User: The target is a lipocalin-like domain-containing protein from Algoriphagus: MQRFLFSLIFFISIQSFGQVTYSQLIGKWQLVHFDGIAKIVNSPEFQNATESQRASMNIRIKARLESTVYEFLEGENLKYIDFDQQTILQKEAKVELSEGVMLLIHDEKGDRLARIVSLTEDKLVLQPMTKNSAMGNLTFERIVE

The starting design is an 85-residue minibinder: MRRRRRDDEDDILEAIKDFAMALLAFLIFMGYDREKVERAMERVRRARSPEEIFEVLDEVAEEIKDDDFGDFIEFSKKRYRRYRQ

Here is the predicted structure of the unmutated complex.
Amino acid sequence: MQRFLFSLIFFISIQSFGQVTYSQLIGKWQLVHFDGIAKIVNSPEFQNATESQRASMNIRIKARLESTVYEFLEGENLKYIDFDQQTILQKEAKVELSEGVMLLIHDEKGDRLARIVSLTEDKLVLQPMTKNSAMGNLTFERIVE
Amino acid sequence: MRRRRRDDEDDILEAIKDFAMALLAFLIFMGYDREKVERAMERVRRARSPEEIFEVLDEVAEEIKDDDFGDFIEFSKKRYRRYRQ
Repeated sequence: MQRFLFSLIFFISIQSFGQVTYSQLIGKWQLVHFDGIAKIVNSPEFQNATESQRASMNIRIKARLESTVYEFLEGENLKYIDFDQQTILQKEAKVELSEGVMLLIHDEKGDRLARIVSLTEDKLVLQPMTKNSAMGNLTFERIVE
Repeated sequence: MRRRRRDDEDDILEAIKDFAMALLAFLIFMGYDREKVERAMERVRRARSPEEIFEVLDEVAEEIKDDDFGDFIEFSKKRYRRYRQ
């Protein structure tokens, strides 16, 4: 009994240090924060805007966050929402998880690469990897059904 | 009283760049054409005036035809116009 408990604790510790399996990603994830939003709402442009302009911008920011849901499916497919020509489209893309930390999304408009910065039962933090290192993190919360 | 210094002009340019880069970064996340958006980001990085930045953003907004991002750009243009007044 004690040896089993020690083995379980050790196994959990190893997984906590950056080994992510695809099964841990499966499910629906609601975008709740994008670091770029902080750059918008903390900008002098936003702070010096009229109350009406700030309210309108906050409504649009909220709408963008609320519409952004990632659903990882069995078989390494991702369902997501795309905005194309003012049309909300549900799309699917093949995904690959490599080395338990890098997520590659095979989109028809090009591959997207993101680092899994953090994954818990209810939170997923992605860092999009681009040639421009100014990219911020995206924070998702699991949708429980 | 209006005050104009080289440091003030550099401050407004960098502020508008930061805002523009944040908008463009979000477009990459949303799955818009990564290569086109990254080229736009490079043009913004090298821009030497807010007018150059707005030209880049307007071109991107016209291509994606997204009213929300158009409104974000107009918000930044209105702030810049107030600064220049």

How does it sit?

Advisor: Mainly through its first and fourth helices. The first lays F19, F26 and F29 against largely hydrophobic target residues, including I40, F34 and L31. The fourth brings F72 and F75 to the target's M57, with salt bridges from D68 and D71 to the target's R60 and from R79 to its E45. All structures and binding changes here come from computation, not experiment.

User: What does the first step, K78N in the binder, do?

Advisor: It ranks about the same, so the start remains the baseline. Neither side chain makes lasting contact with the target.

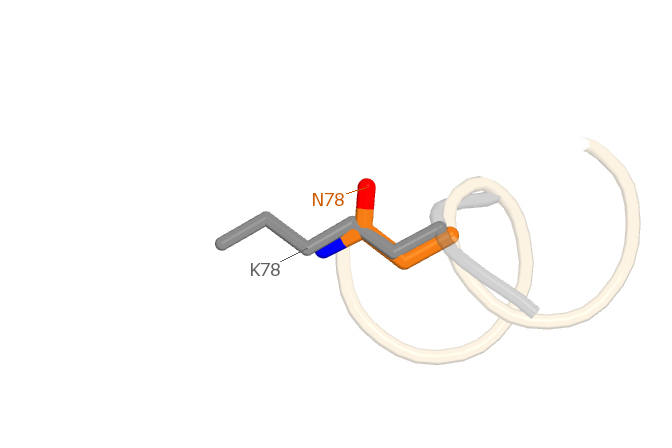
K78N, with the old side chain gray and the new orange; target residues, blue in these close-ups, are too distant to appear. The close-ups each come from a single predicted structure, whose polar contacts are dashed; some don't hold up in repeat predictions, and the text doesn't count them.

User: What about F75L?

Advisor: Computed binding goes up sharply, making this the baseline. Phenylalanine touches the target's E45, F46, A49, Q53 and M57, while leucine keeps only E45 and A49. The pose shifts, bringing binder F26 to target M57 and binder F29 to target I37, though binder D66 loses its salt bridge to target R64. The smaller side chain may let the first helix settle better.

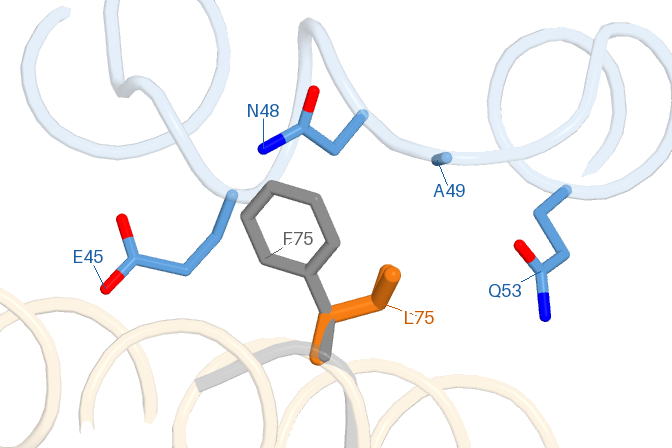
F75L with target E45, N48, A49 and Q53.

User: And F19T, in the first helix?

Advisor: The rank hardly moves, and the baseline stays. The ring lies against the target's I40, S43 and E45. Threonine reaches only E45 but hydrogen-bonds to it, perhaps offsetting the lost packing.

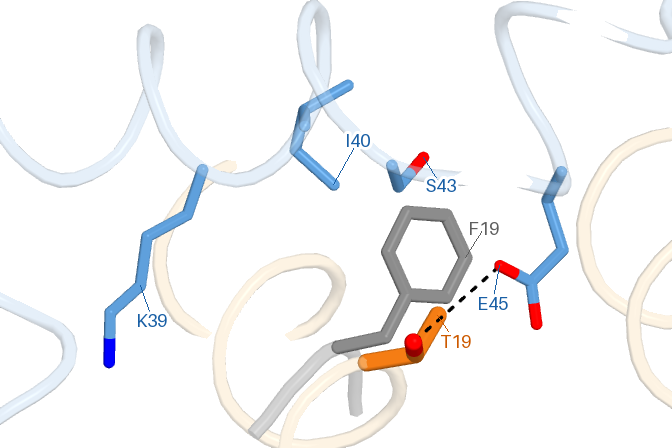
F19T with target K39, I40, S43 and E45.

User: How does F29L fare?

Advisor: It ranks higher and joins F75L in the baseline. Leucine keeps the ring's contacts with the target's F34, I37, R64 and L65, including a backbone hydrogen bond to R64, and trades L31 for I61. A branched aliphatic side chain seems to fit this hydrophobic patch better. Binder S76 also gains a hydrogen bond to target E45.

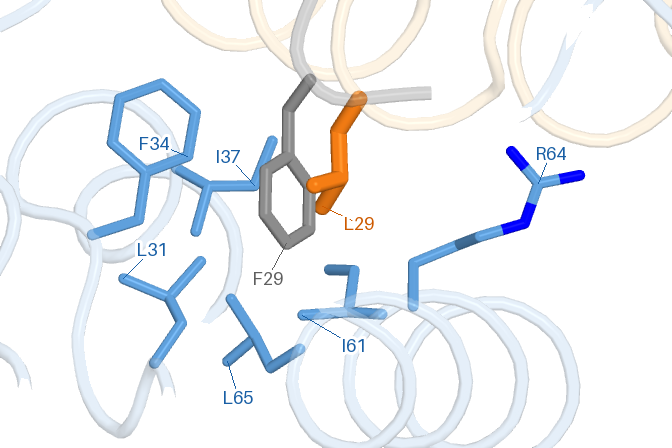
F29L with target L31, F34, I37, I61, R64 and L65.

User: What if that leucine becomes glycine, L29G?

Advisor: The mutation is computed to be unfavorable, so leucine stays. The backbone bond to the target's R64 survives, but all the side-chain packing goes. Glycine probably leaves the patch unfilled, and it tends to destabilize helices.

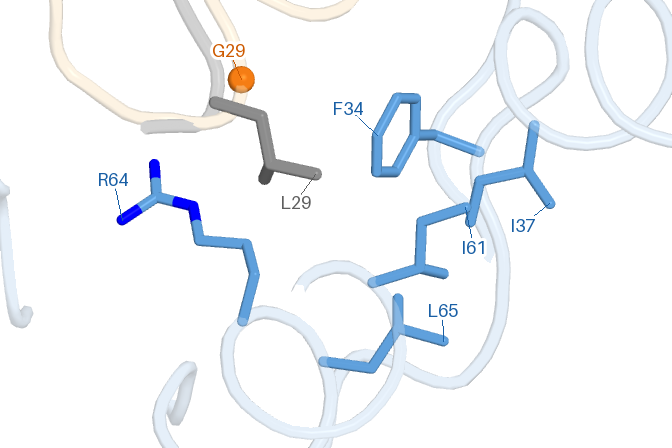
L29G with target F34, I37, I61, R64 and L65.

User: What happens with D68L?

Advisor: It ranks lower than the baseline. Aspartate hydrogen-bonds to the target's S56 and pairs with its R60. Leucine instead touches M57, R60, I61 and R64 in a shifted pose, and binder F26 and L29 lose target I61. The new packing apparently cannot make up for these losses.

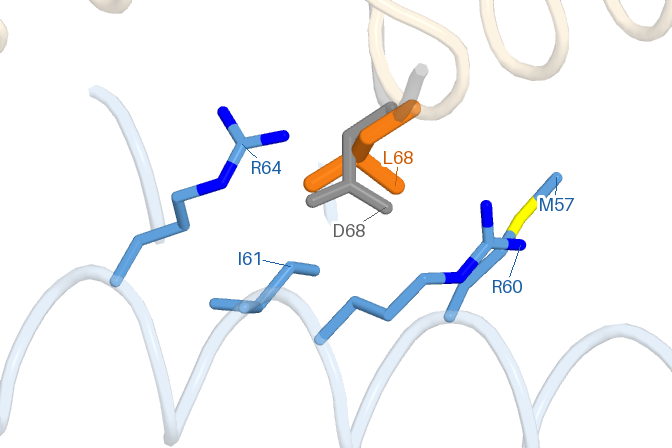
D68L with target M57, R60, I61 and R64.

User: And F26R?

Advisor: Computed binding drops steeply. Phenylalanine nestles among the target's I37, I40, M57 and I61, a nonpolar setting where a charge would be costly to bury. With arginine, the binder adopts a different pose, and this residue meets the target's Q30 and V69 instead.

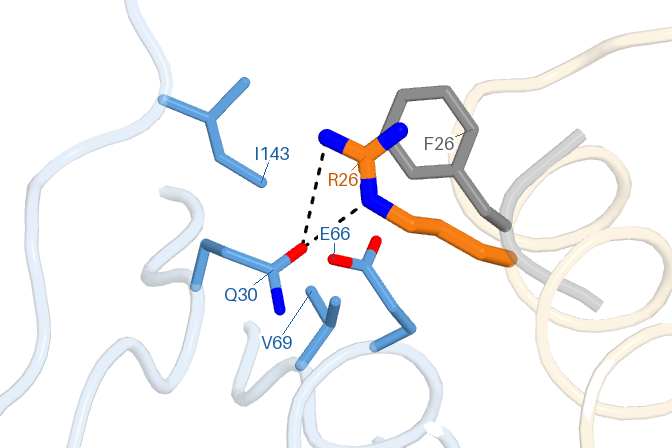
F26R with target Q30, E66, V69 and I143.

User: What does E42D do in the second helix?

Advisor: It is level with the baseline by the score and is not kept. Both acids only graze the target's K131, so the shorter side chain likely has little to lose.

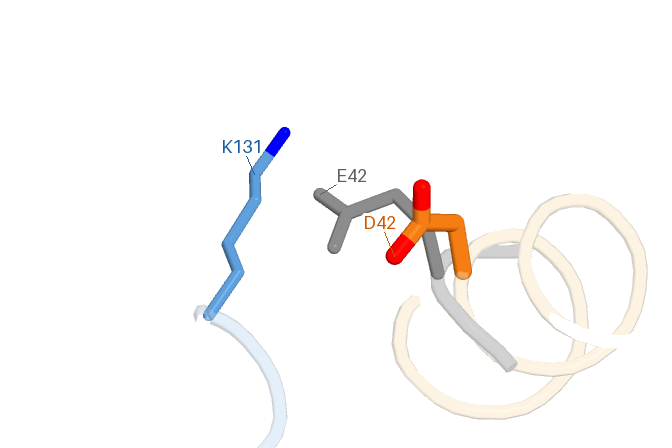
E42D with target K131.

User: How about L23V?

Advisor: It ranks far lower. Leucine just brushes the target's I40 and M57, while valine sits more firmly against I40. However, binder F26 loses target M57 and binder L29 loses target I61. Leucine may help position those neighbors, and valine is less suited to a helix.

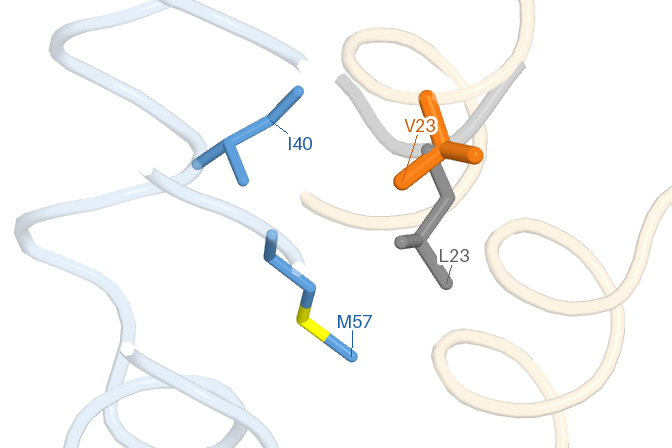
L23V with target I40 and M57.

User: What comes of R79W?

Advisor: It is much inferior by the score. Tryptophan keeps contact with the target's P44 and E45 and adds N48, but cannot form arginine's salt bridge to E45. The pose shifts, taking binder F26 off target I40 and M57. The charge pair may help hold the binder in place.

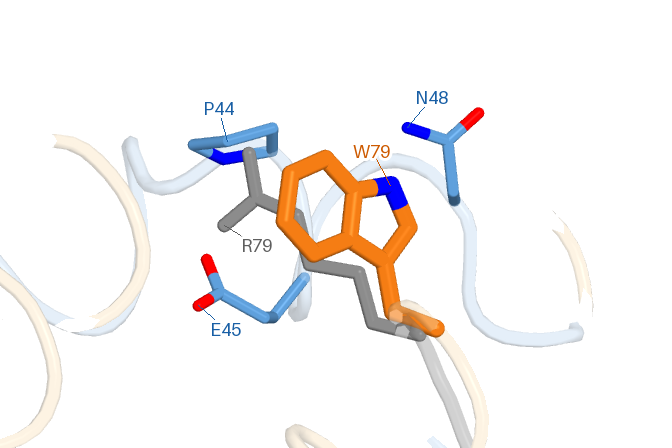
R79W with target P44, E45 and N48.

User: Back at position 19, what about F19L?

Advisor: Computed binding goes down a long way. Leucine keeps the target's I40 and E45 but loses S43, and binder F72 loses target A49 and Q53. Size alone cannot explain this, since the smaller threonine is tolerated. Leucine may offer neither the ring's breadth nor threonine's hydrogen bond.

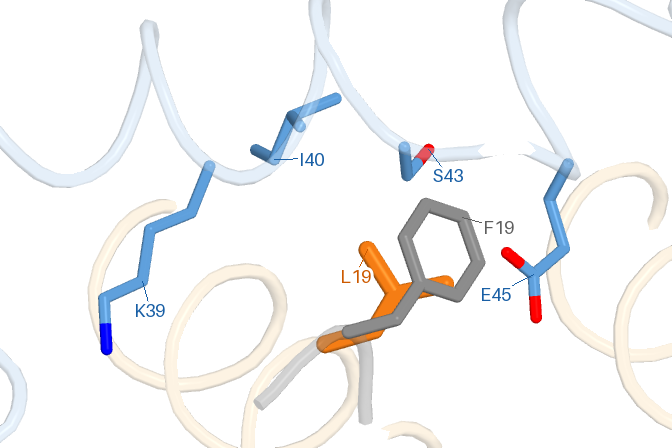
F19L with target K39, I40, S43 and E45.

User: And G31A, in the loop after the first helix?

Advisor: This is computed to be strongly unfavorable. Glycine makes a backbone-to-backbone hydrogen bond with the target's Q85, which alanine loses while touching the target's F83. The loop may need a conformation that only glycine adopts easily.

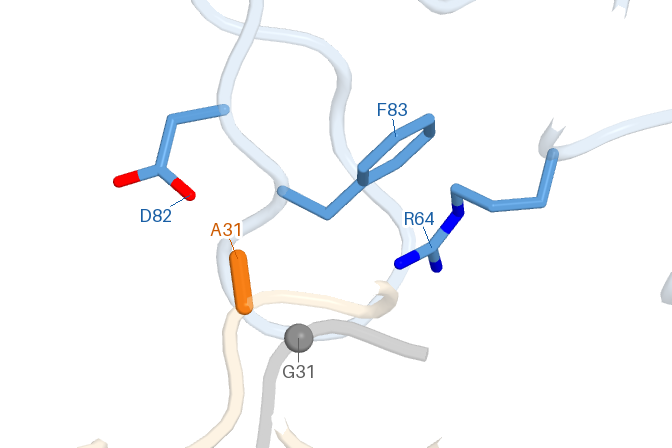
G31A with target R64, D82 and F83.

User: What does M30H do next door?

Advisor: It ranks far below the baseline. Methionine rests along the target's R60 and R64, with a backbone hydrogen bond to R64. Histidine touches R64 and F83 and hydrogen-bonds to T68, but the pose shifts and binder F26 leaves target I40, M57 and I61. A flexible, nonpolar side chain seems better suited here.

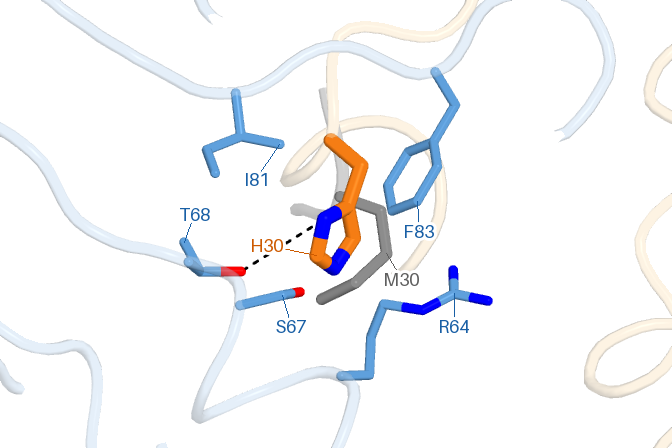
M30H with target R64, S67, T68, I81 and F83.

User: How does R82Q compare?

Advisor: Computed binding is essentially unchanged, and the baseline holds. Arginine only skims the target's N48, and glutamine has no persistent contact, suggesting a peripheral position.

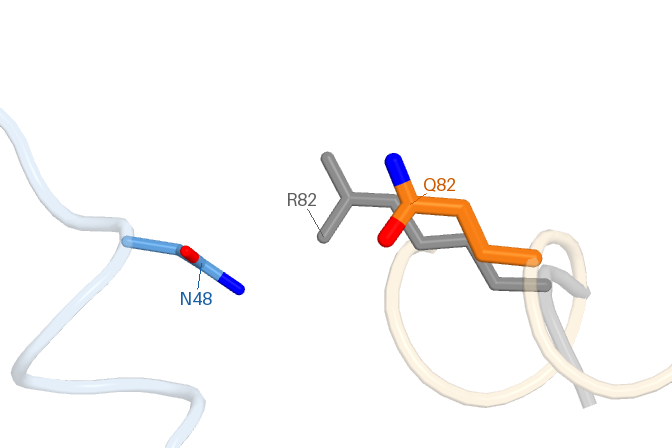
R82Q with target N48.

User: And D18K?

Advisor: It is far inferior by the score. Aspartate has only fleeting contact with the target's K39, and lysine has no stable partner. Binder G31 also loses its bond to target Q85. Repulsion from K39 is plausible, but the direct contacts do not explain so large a drop.

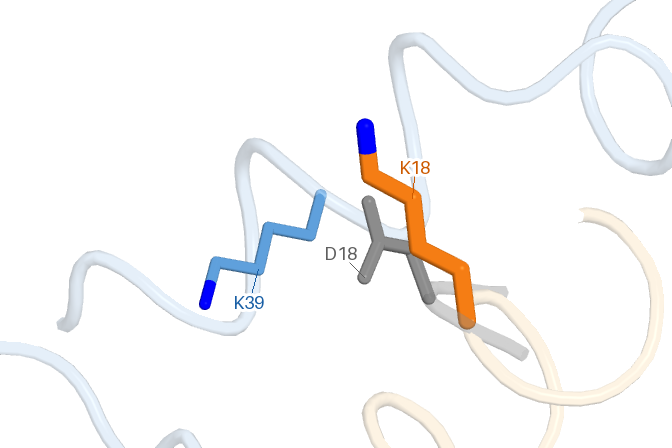
D18K with target K39.

User: What about arginine at position 30, M30R?

Advisor: Computed binding falls sharply. Arginine gives up methionine's contact with the target's R60, reaches F83 and places a positive charge beside R64. As with histidine, the pose shifts and binder F26 loses target I40, M57 and I61, so repulsion is probably only part of the cause.

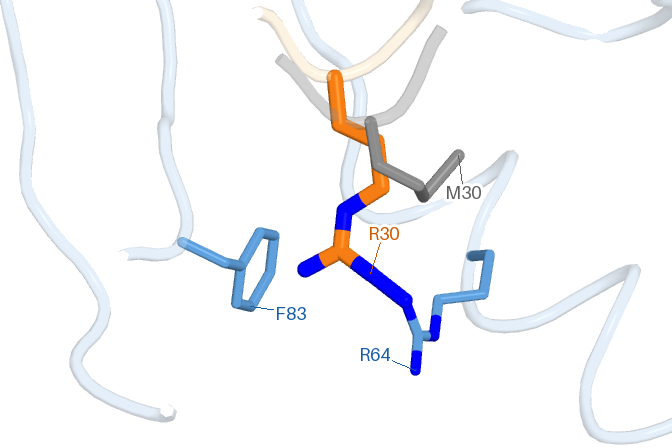
M30R with target R64 and F83.

User: What does I16F change?

Advisor: It ranks about even and is not carried forward. Either side chain only grazes the target's E45, so the added bulk appears to find no use.

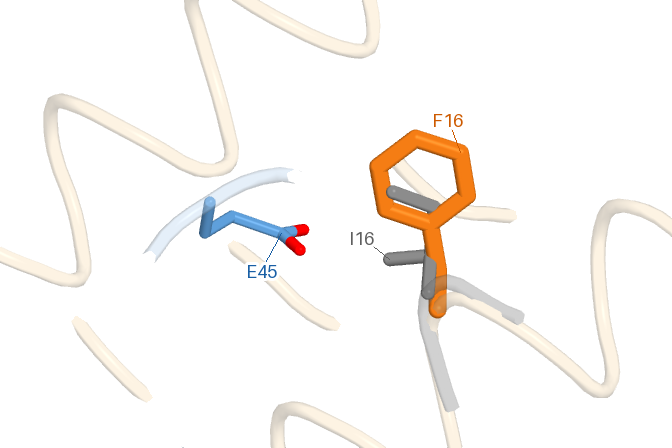
I16F with target E45.

User: And F72L?

Advisor: The design ranks lower. The ring spans the target's F46, A49, Q53 and M57, whereas leucine reaches only M57. Unlike position 75, this one seems to need the broad aromatic surface.

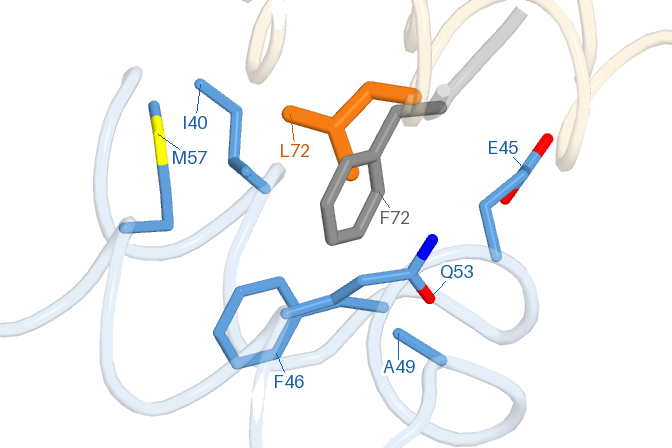
F72L with target I40, E45, F46, A49, Q53 and M57.

User: Which design is best overall?

Advisor: The one carrying F75L and F29L, which ranks far higher than the start and has a confidently predicted interface: MRRRRRDDEDDILEAIKDFAMALLAFLILMGYDREKVERAMERVRRARSPEEIFEVLDEVAEEIKDDDFGDFIELSKKRYRRYRQ

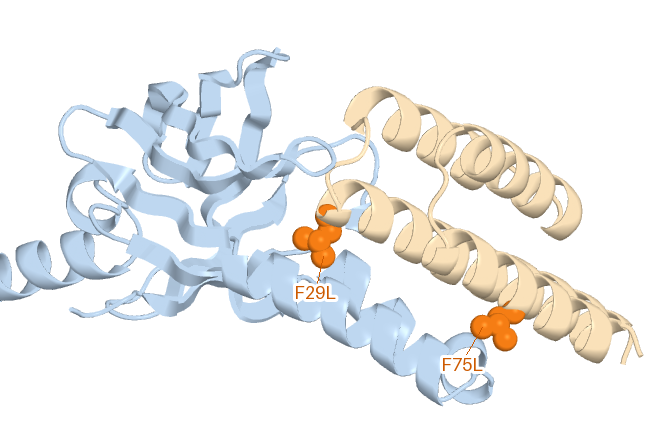
The final complex, with the target pale blue, the binder pale orange and the mutated side chains as orange spheres.

User: What does this target want from a binder?

Advisor: The predictions favor a well-fitted hydrophobic center. That means phenylalanine at binder position 26 against the target's I37, I40, M57 and I61, leucine at 29 beside its F34 and L65, and phenylalanine at 72 over its F46 and M57. Leucine is preferred at 23 and 75, methionine at 30, and phenylalanine or threonine at 19.

Around that center, they favor binder D68 paired with target R60, binder R79 paired with target E45, and glycine at 31 for the backbone bond to target Q85. Binder positions 16, 42, 78 and 82 tolerate the mutations tried.

They disfavor arginine at 26, arginine or histidine at 30, lysine at 18, leucine at 19, shrinking 23, 29 or 72, and trading the salt bridges at 68 and 79 for hydrophobic bulk.